Scientist: The site on this ribosome-recycling factor, from an unclassified Parcubacteria group organism, mixes exposed backbone and leucine-rich surface with charged side chains. How can a nanobody satisfy the hydrogen-bonding groups while covering the nonpolar parts?

The target sequence is: MTGGPEISAAFAPVLMHLDTVLQGLRTGRANPGLVEHIEVESYGTKMRIKELATVTVPDARTIHIQPWDKGHVPIIAKTIESSPLGVMPAVAGTVIRLSLPPLTEERRRELTRLVRKHLEEARVAIRNIREKQLKELKSRKDAKELSEDALERERKKLQEDVDAAITAIDNRGKEKEKELLAF

The starting nanobody is: QVQLQESGGGLVQAGGSLRLSCAASGGTISRYDMAWFRQAPGKAREFAAGILGVVGYTDYEDSVKGRFTISRDNAKNTMYLQMNSLKPEDTAVYYCAALRSGGQIISLSPELYKYWGKGTQVTVSS

Predicted complex (target, then binder):
């Protein structure tokens, strides 16, 4: 659930929900499967790129295709250009580079706003739970089920748990915004 | 700008199939990230399937994966949802949605989608 400080059971559902909504931004990372099965004509026969080249993925948006035979570079590049993939290949020596489009500035702003909205909603949910638990503690004190000293200890523990949950929310936001920078 | 119109909904027996269409006008669908959302009675609108305008990455909500297939035909400017092995739980109004392509992220959140169809009813009887 989290990789940080232990989160109180009362707050854990808030963080689980936050994780769920942040995961609703599904990344389409570059991977060899996008190109490996594309057929290229080689010496009168059709062969798949996987059979003609090493395909690597150096980052989230980049595919490198290194043909075994550098004489295949032009036909592989041309085949990809005319394919439905919609990406223009770039040739650098013996390597064919495919760059998937980055997030546009507008999309990046929209996604950042959405992430921050979800973080604030989670913080509000934490504060609401805090208020309910404070009312419960006061009720127990008023019913003489809790001493004044015990009330103060429980309030301090509650605040520590709230602070840990807020830190966990903030960390999730930082991680998601960092992830979006790669795209 | 782009306008979307769904069709192909109807009544079908459990285990049956339907194909939904989303015809687009006023814009070229290859310039848009597109998705199908569905809304069952009393529930929030939820993502079912999406397809990116560039690269054509697809993604599916877990409950429909393996049964539903999203696709598009750029020549007809139409997106499709092939729904097989239908269950009563699939009963919903299905909406197509679009936003201009802006990278390799499929959003499961309806908030980012700017253009919406009016919806088509799918009813799966037991």
């Amino acid at each position: 659930m989290t990789g940080g400080p232990e989160i109180s059971a009362a707050f854990a559902p808030v963080l689980m929900h936050l994780d769920t909504v942040l995961q609703g931004l599904r990344t389409g990372r570059a991977n060899p499967g996008l190109v490996e099965h594309i057929e290229v004509e080689s010496y009168g026969t059709k062969m798949r790129i996987k059979e003609l080249a090493t395909v690597t993925v150096p980052d989230a948006r980049t595919i490198h295709i290194q043909p075994w035979d550098k004489g295949h570079v032009p036909i592989i590049a041309k085949t990809i250009e005319s394919s439905p993939l919609g990406v223009m290949p770039a040739v650098a020596g013996t390597v064919i580079r495919l760059s998937l489009p980055p997030l546009t500035e507008e999309r990046r702003r929209e996604l950042t706003r959405l992430v921050r909205k979800h973080l604030e909603e989670a913080r509000v949910a934490i504060r609401n739970i805090r208020e309910k638990q404070l009312k419960e503690l006061k009720s127990r004190k008023d019913a003489k089920e809790l001493s004044e000293d015990a009330l103060e200890r429980e309030r301090k523990k509650l605040q520590e748990d709230v602070d840990a949950a807020i830190t966990a929310i903030d960390n999730r936001g930082k991680e998601k915004e960092k992830e979006l920078l790669a795209f | 700008q782009v306008q979307l119109q769904e069709s192909g909904g109807g009544l079908v027996q459990a285990g049956g199939s339907l194909r939904l269409s989303c015809a687009a006008s006023g814009g070229t669908i290859s310039r848009y990230d597109m998705a199908w959302f569905r809304q069952a009675p009393g529930k929030a609108r939820e993502f079912a399937a999406g397809i990116l305008g560039v690269v054509g990455y697809t993604d599916y909500e877990d409950s429909v994966k393996g049964r539903f297939t999203i696709s598009r035909d750029n020549a007809k400017n139409t997106m499709y949802l092939q729904m097989n092995s239908l269950k009563p739980e699939d009963t919903a109004v299905y909406y197509c949605a679009a936003l201009r392509s802006g990278g390799q992220i499929i959003s499961l959140s309806p908030e980012l989608y700017k253009y919406w169809g009016k919806g088509t009813q799918v009813t799966v009887s037991s």

Colleague: All structures and binding effects here are model predictions, not experimental findings. Numbering runs sequentially along each chain, without an antibody scheme. The nanobody's CDR3 hydrogen-bonds to the backbone of target G24, R26 and G28, with CDR2 alongside. Each mutant is compared with the reference, the best design so far.

Scientist: What does G102Q+E111D do in CDR3?

Colleague: It is predicted to be very harmful, with no reliable binding pose. In the reference, G102 shares a backbone hydrogen bond with target T104, and E111 forms a salt bridge with target K117. Glutamine may crowd the loop, or the shorter aspartate may fall short.

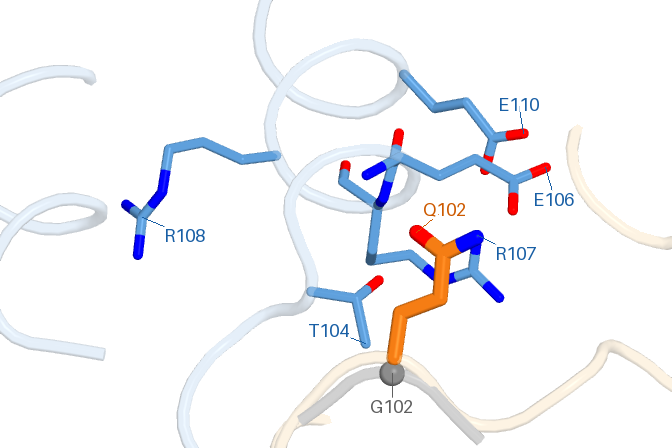
G102Q overlaid on the reference pose near target T104 and R107, with old side chains gray, new ones orange and target residues blue. These views use one predicted model apiece and draw its polar contacts as dashes; some don't hold up in repeat predictions, and the text doesn't count them.

Scientist: And G103D+S109T, in the same loop?

Colleague: The pair is predicted to be strongly deleterious, leaving the docking uncertain. G103 only grazes target P101 to L103, and S109 target G24 and L114, so lost contacts explain little.

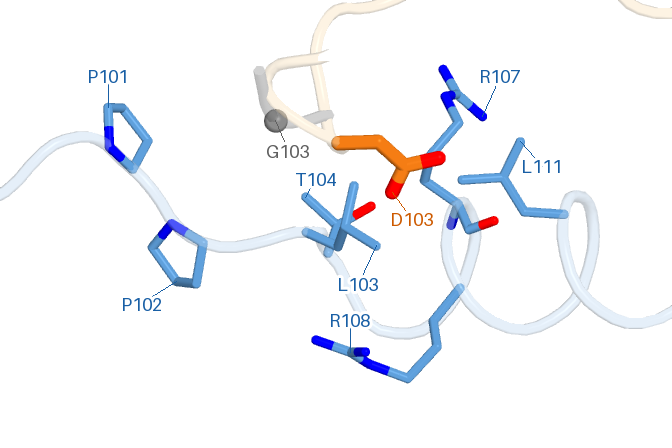
G103D overlaid on the reference pose near target P101, P102 and L103.

Scientist: What about S101L+G102L?

Colleague: A very harmful effect is predicted, without a dependable pose. S101 lies lightly against target T104 and R107. Adjacent leucines might distort the stretch where G102 bonds to the target backbone.

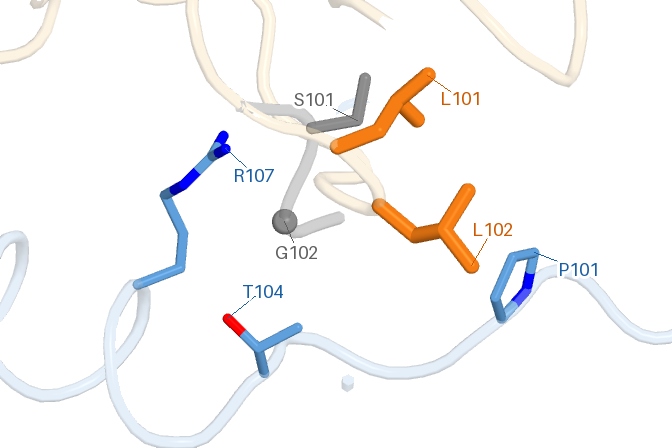
S101L+G102L beside target P101, T104 and R107.

Scientist: How does G103R+K114N fare?

Colleague: It is predicted to be highly deleterious, and its placement is unresolved. Asparagine cannot keep K114's salt bridge with target E110. Mutants with either charge at 103 fare badly, so glycine's flexibility may matter, though neither isolates it.

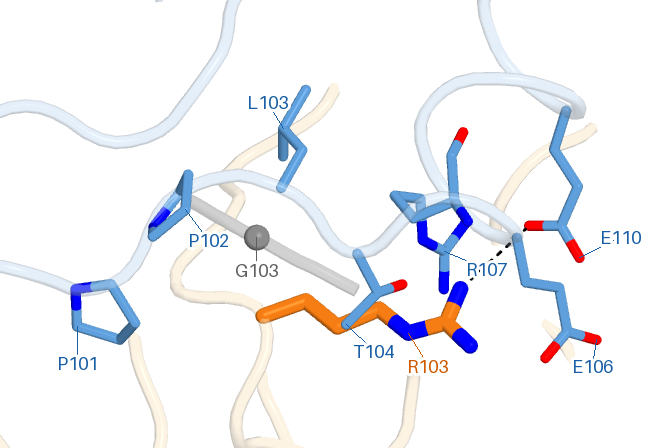
G103R near target P101, P102 and L103.

Scientist: In CDR2, what comes of V55G+Y57F?

Colleague: This is predicted to be beneficial and becomes the reference. G55 keeps the backbone hydrogen bond to target L85 but gives up valine's contact with target L34. Y57 lay against target G28, R29 and L34, hydrogen-bonding to R29's backbone and to N31; F57, without the hydroxyl, rests on target T27 and G28. Binder I105 now reaches target L180, and binder D59 lies against target R26. Slimmer side chains may let the loops settle closer, but neither replacement can take sole credit.

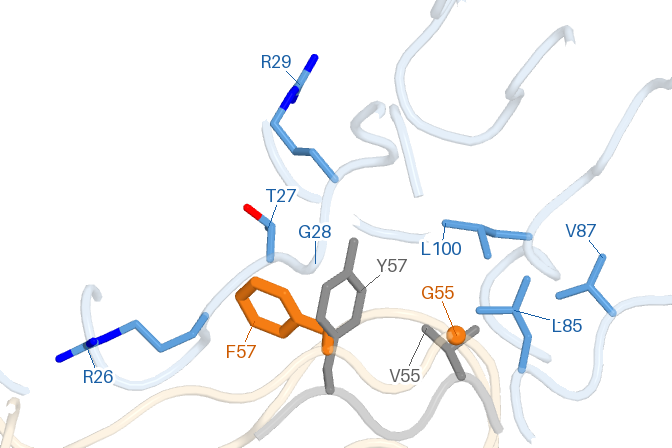
V55G+Y57F with target T27, G28, R29 and L85.

Scientist: And I106L+S109G in CDR3?

Colleague: The combination is predicted to be helpful, so it carries forward as the new reference. L106 preserves the backbone bond to target R26, and G109 still brushes target G24. Binder D33 loses a salt bridge with target R107, and D59 loses its packing against target R26 while remaining ion-paired. These contacts do not explain the gain.

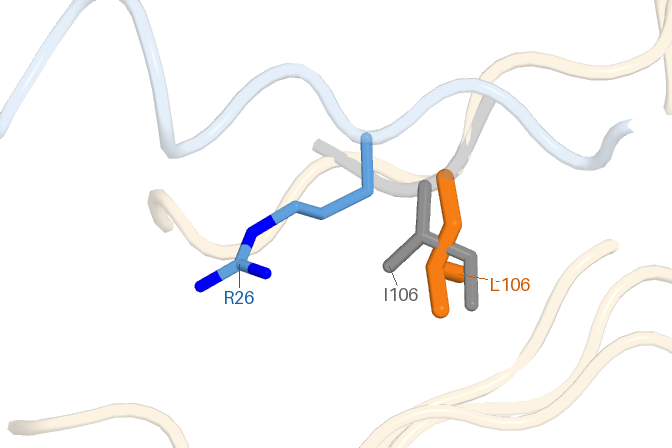
I106L beside target R26.

Scientist: What happens with F57W+I105T?

Colleague: It is predicted to be very harmful. I105 nestles among target L25, R26, T27, L103, L111 and L180, whereas threonine only skims that patch. W57 contacts target R26 and G28 instead of T27 and G28. A smaller, polar residue at 105 plausibly leaves the leucines poorly covered, though tryptophan may contribute.

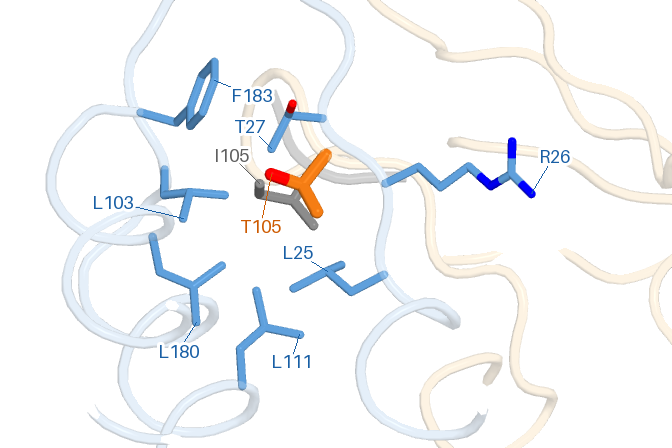
I105T among target L25, T27, L103, L111 and L180.

Scientist: How about D59E+I105E?

Colleague: The predicted effect is severely deleterious, and no convincing complex emerges. Burying a carboxylate among the target leucines around 105 should be costly. Lengthening D59 might also disturb its salt bridge with target R26.

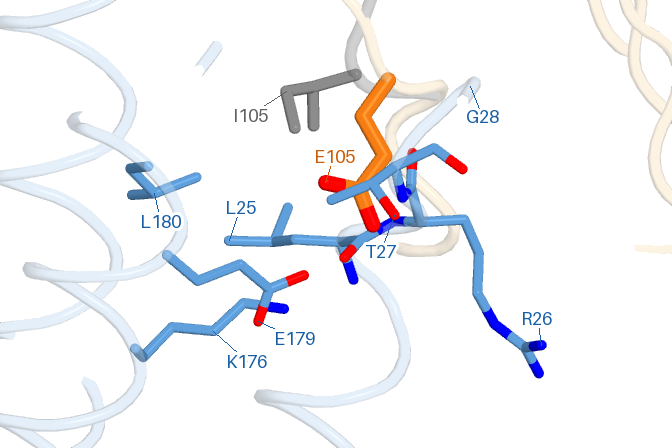
I105E overlaid on the reference pose near target L25, T27 and L180.

Scientist: What does F57K+G102L give?

Colleague: A mutant predicted to be very harmful, with no trustworthy pose. Lysine removes the ring covering target T27 and G28, and leucine again replaces the glycine bonded to target T104. Either could be responsible.

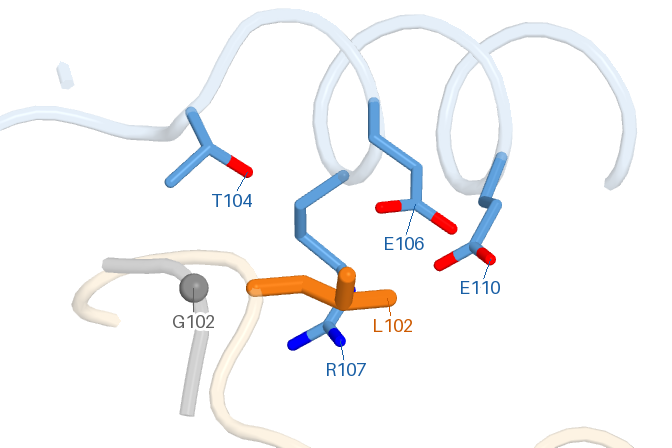
G102L overlaid on the reference pose near target T104 and R107.

Scientist: And D33E in CDR1 with G102H, so D33E+G102H?

Colleague: Together they are predicted to be strongly deleterious, leaving the binding mode unclear. D33 has only marginal contact with target R107. Histidine joins glutamine and leucine in poor mutants at 102, suggesting little tolerance for a side chain.

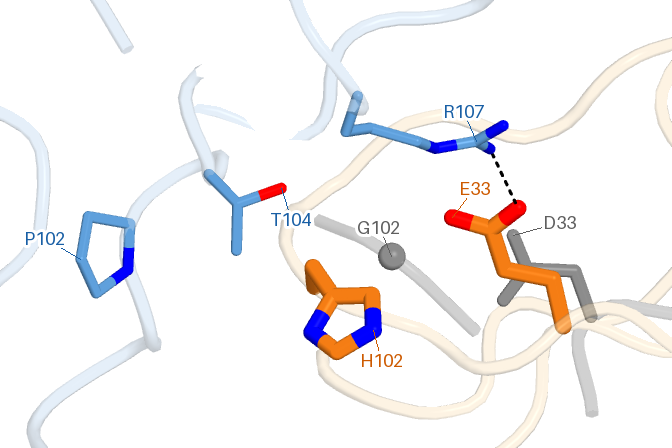
D33E+G102H with target P102, T104 and R107.

Scientist: What about G55K+Q104T?

Colleague: That is predicted to be highly harmful, with uncertain docking. Q104 bonds to target G28 through its backbone and lies against G28 and L100; shorter, branched threonine may not reproduce this. Lysine might fit poorly beside target L85, where valine and glycine both bond.

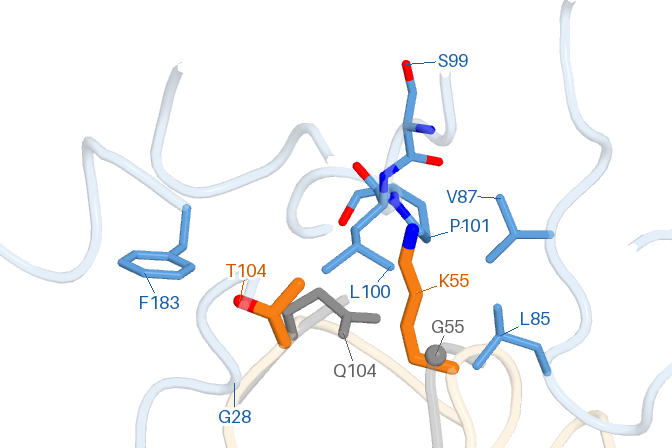
G55K+Q104T overlaid on the reference pose near target G28, L85 and L100.

Scientist: How does I105F+E111L do?

Colleague: It is predicted to be very deleterious, and the nanobody finds no credible position. Phenylalanine is nonpolar, but its ring may not fit isoleucine's niche. The other replacement removes the charge from E111, which in this reference leans on target L114.

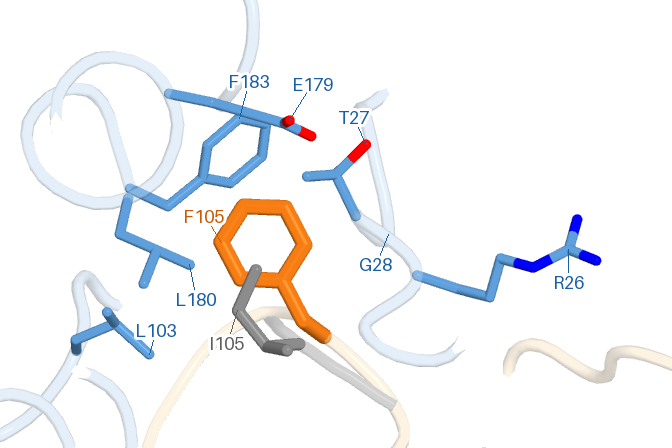
I105F overlaid on the reference pose near target T27, L103 and L180.

Scientist: And F57A+S107L?

Colleague: The prediction is strongly harmful. Alanine loses target T27 and scarcely reaches G28. Binder S107 only brushes target G24 and L25, while leucine there contacts target L111, and D59 regains packing on target R26. Those gains apparently cannot offset the missing ring or possible crowding at 107.

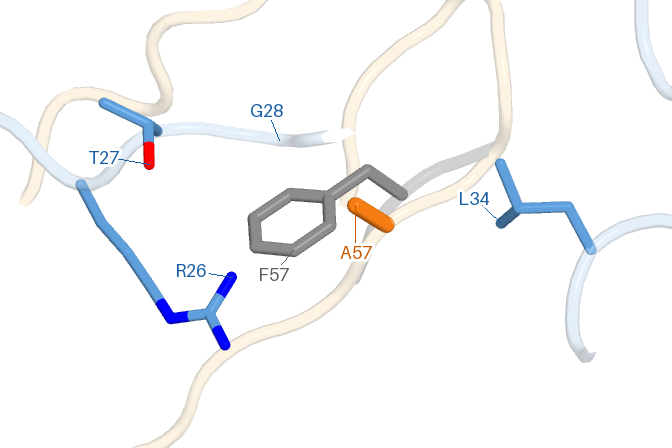
F57A beside target T27 and G28.

Scientist: What comes of L106F+S107N?

Colleague: This is predicted to be very deleterious. F106 keeps the backbone bond to target R26 and adds packing there, while F57 gains target L34 and L100. N107 sits loosely by target G24, L25 and L111. The contacts do not account for the decline.

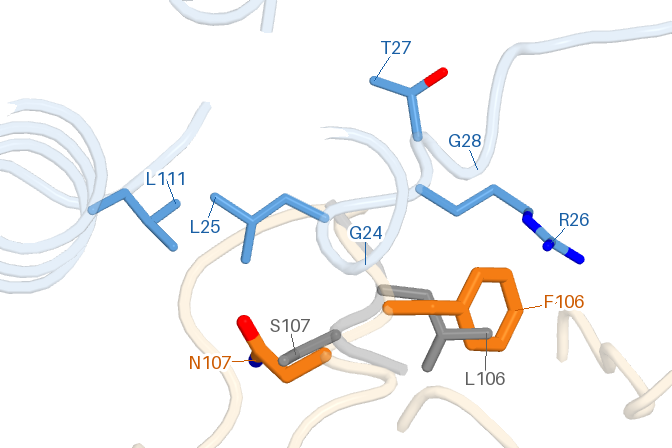
L106F+S107N with target G24, L25, R26 and L111.

Scientist: What about G56Y+I105H?

Colleague: It is predicted to be severely harmful, without a well-defined pose. Histidine brings a polar ring to I105's leucine-lined niche. Tyrosine adds considerable bulk where G56 just grazes target L34 and L85. Both could plausibly hurt.

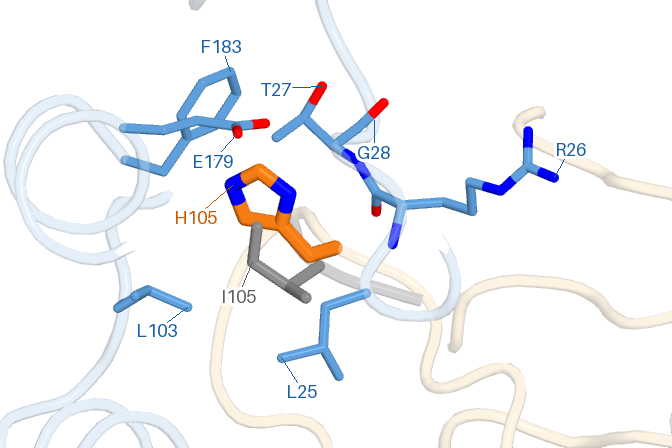
I105H overlaid on the reference pose near target L25, T27 and L103.

Scientist: And G102D+S107T?

Colleague: A strongly deleterious result is predicted, with the placement unresolved. Even aspartate, despite target R107 nearby, may be a poor substitute for the backbone-bonded glycine. Threonine also adds a branch close to target G24 and L25.

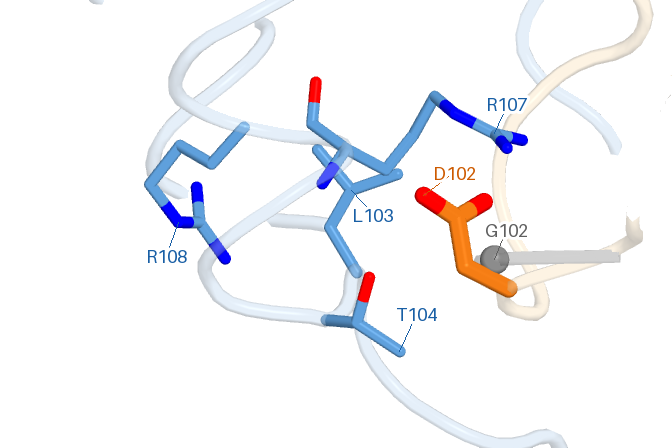
G102D overlaid on the reference pose near target T104, R107 and R108.

Scientist: How does Q104G+S107V fare?

Colleague: It is predicted to be very harmful. G104 retains the backbone bond to target G28 but loses glutamine's packing on G28 and L100. V107 makes only glancing contact with target G24 and L111. Binder L112 gains target E110, while I105 loses target L25. Keeping that backbone bond seems insufficient.

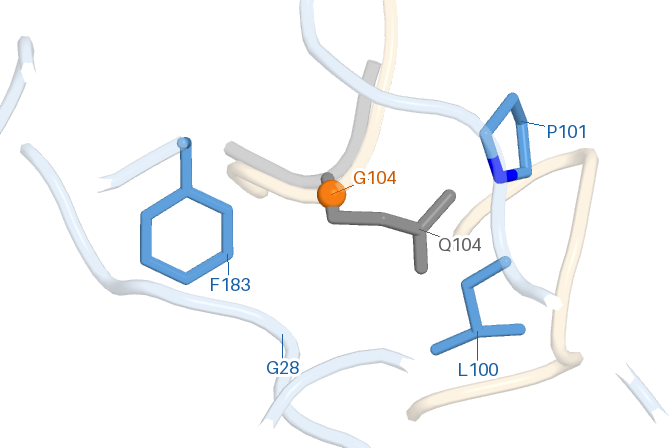
Q104G beside target G28 and L100.

Scientist: Which design comes out best overall?

Colleague: The one carrying V55G+Y57F+I106L+S109G, which has a confidently modelled interface and is predicted to improve on the start.

Its sequence is: QVQLQESGGGLVQAGGSLRLSCAASGGTISRYDMAWFRQAPGKAREFAAGILGVGGFTDYEDSVKGRFTISRDNAKNTMYLQMNSLKPEDTAVYYCAALRSGGQILSLGPELYKYWGKGTQVTVSS

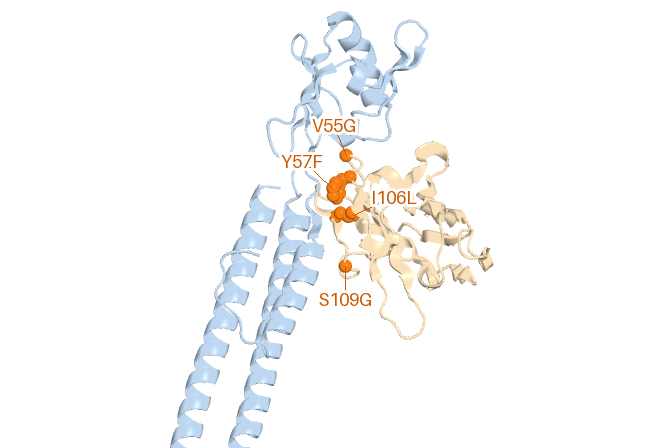
The final complex, with the target pale blue, the binder pale orange and side chains that differ from the start as orange spheres.

Scientist: So what does this target want from a binder?

Colleague: The predictions favor a CDR3 that pairs backbone with backbone: binder Q104, L106 and L108 with target G28, R26 and G24, and G102 with target T104. They favor aliphatic isoleucine at 105 among the target leucines, glutamine at 104 against target L100, and L112 on target L111 and L114. In CDR2, G55 bonds to target L85, a phenyl ring at 57 covers target T27 and G28, and D59 pairs with target R26.

Every replacement is made in a pair, so individual preferences remain inferences. The predictions argue against side chains at 102 and 103, anything larger than serine at 107, polar or aromatic residues at 105, and shortening 104.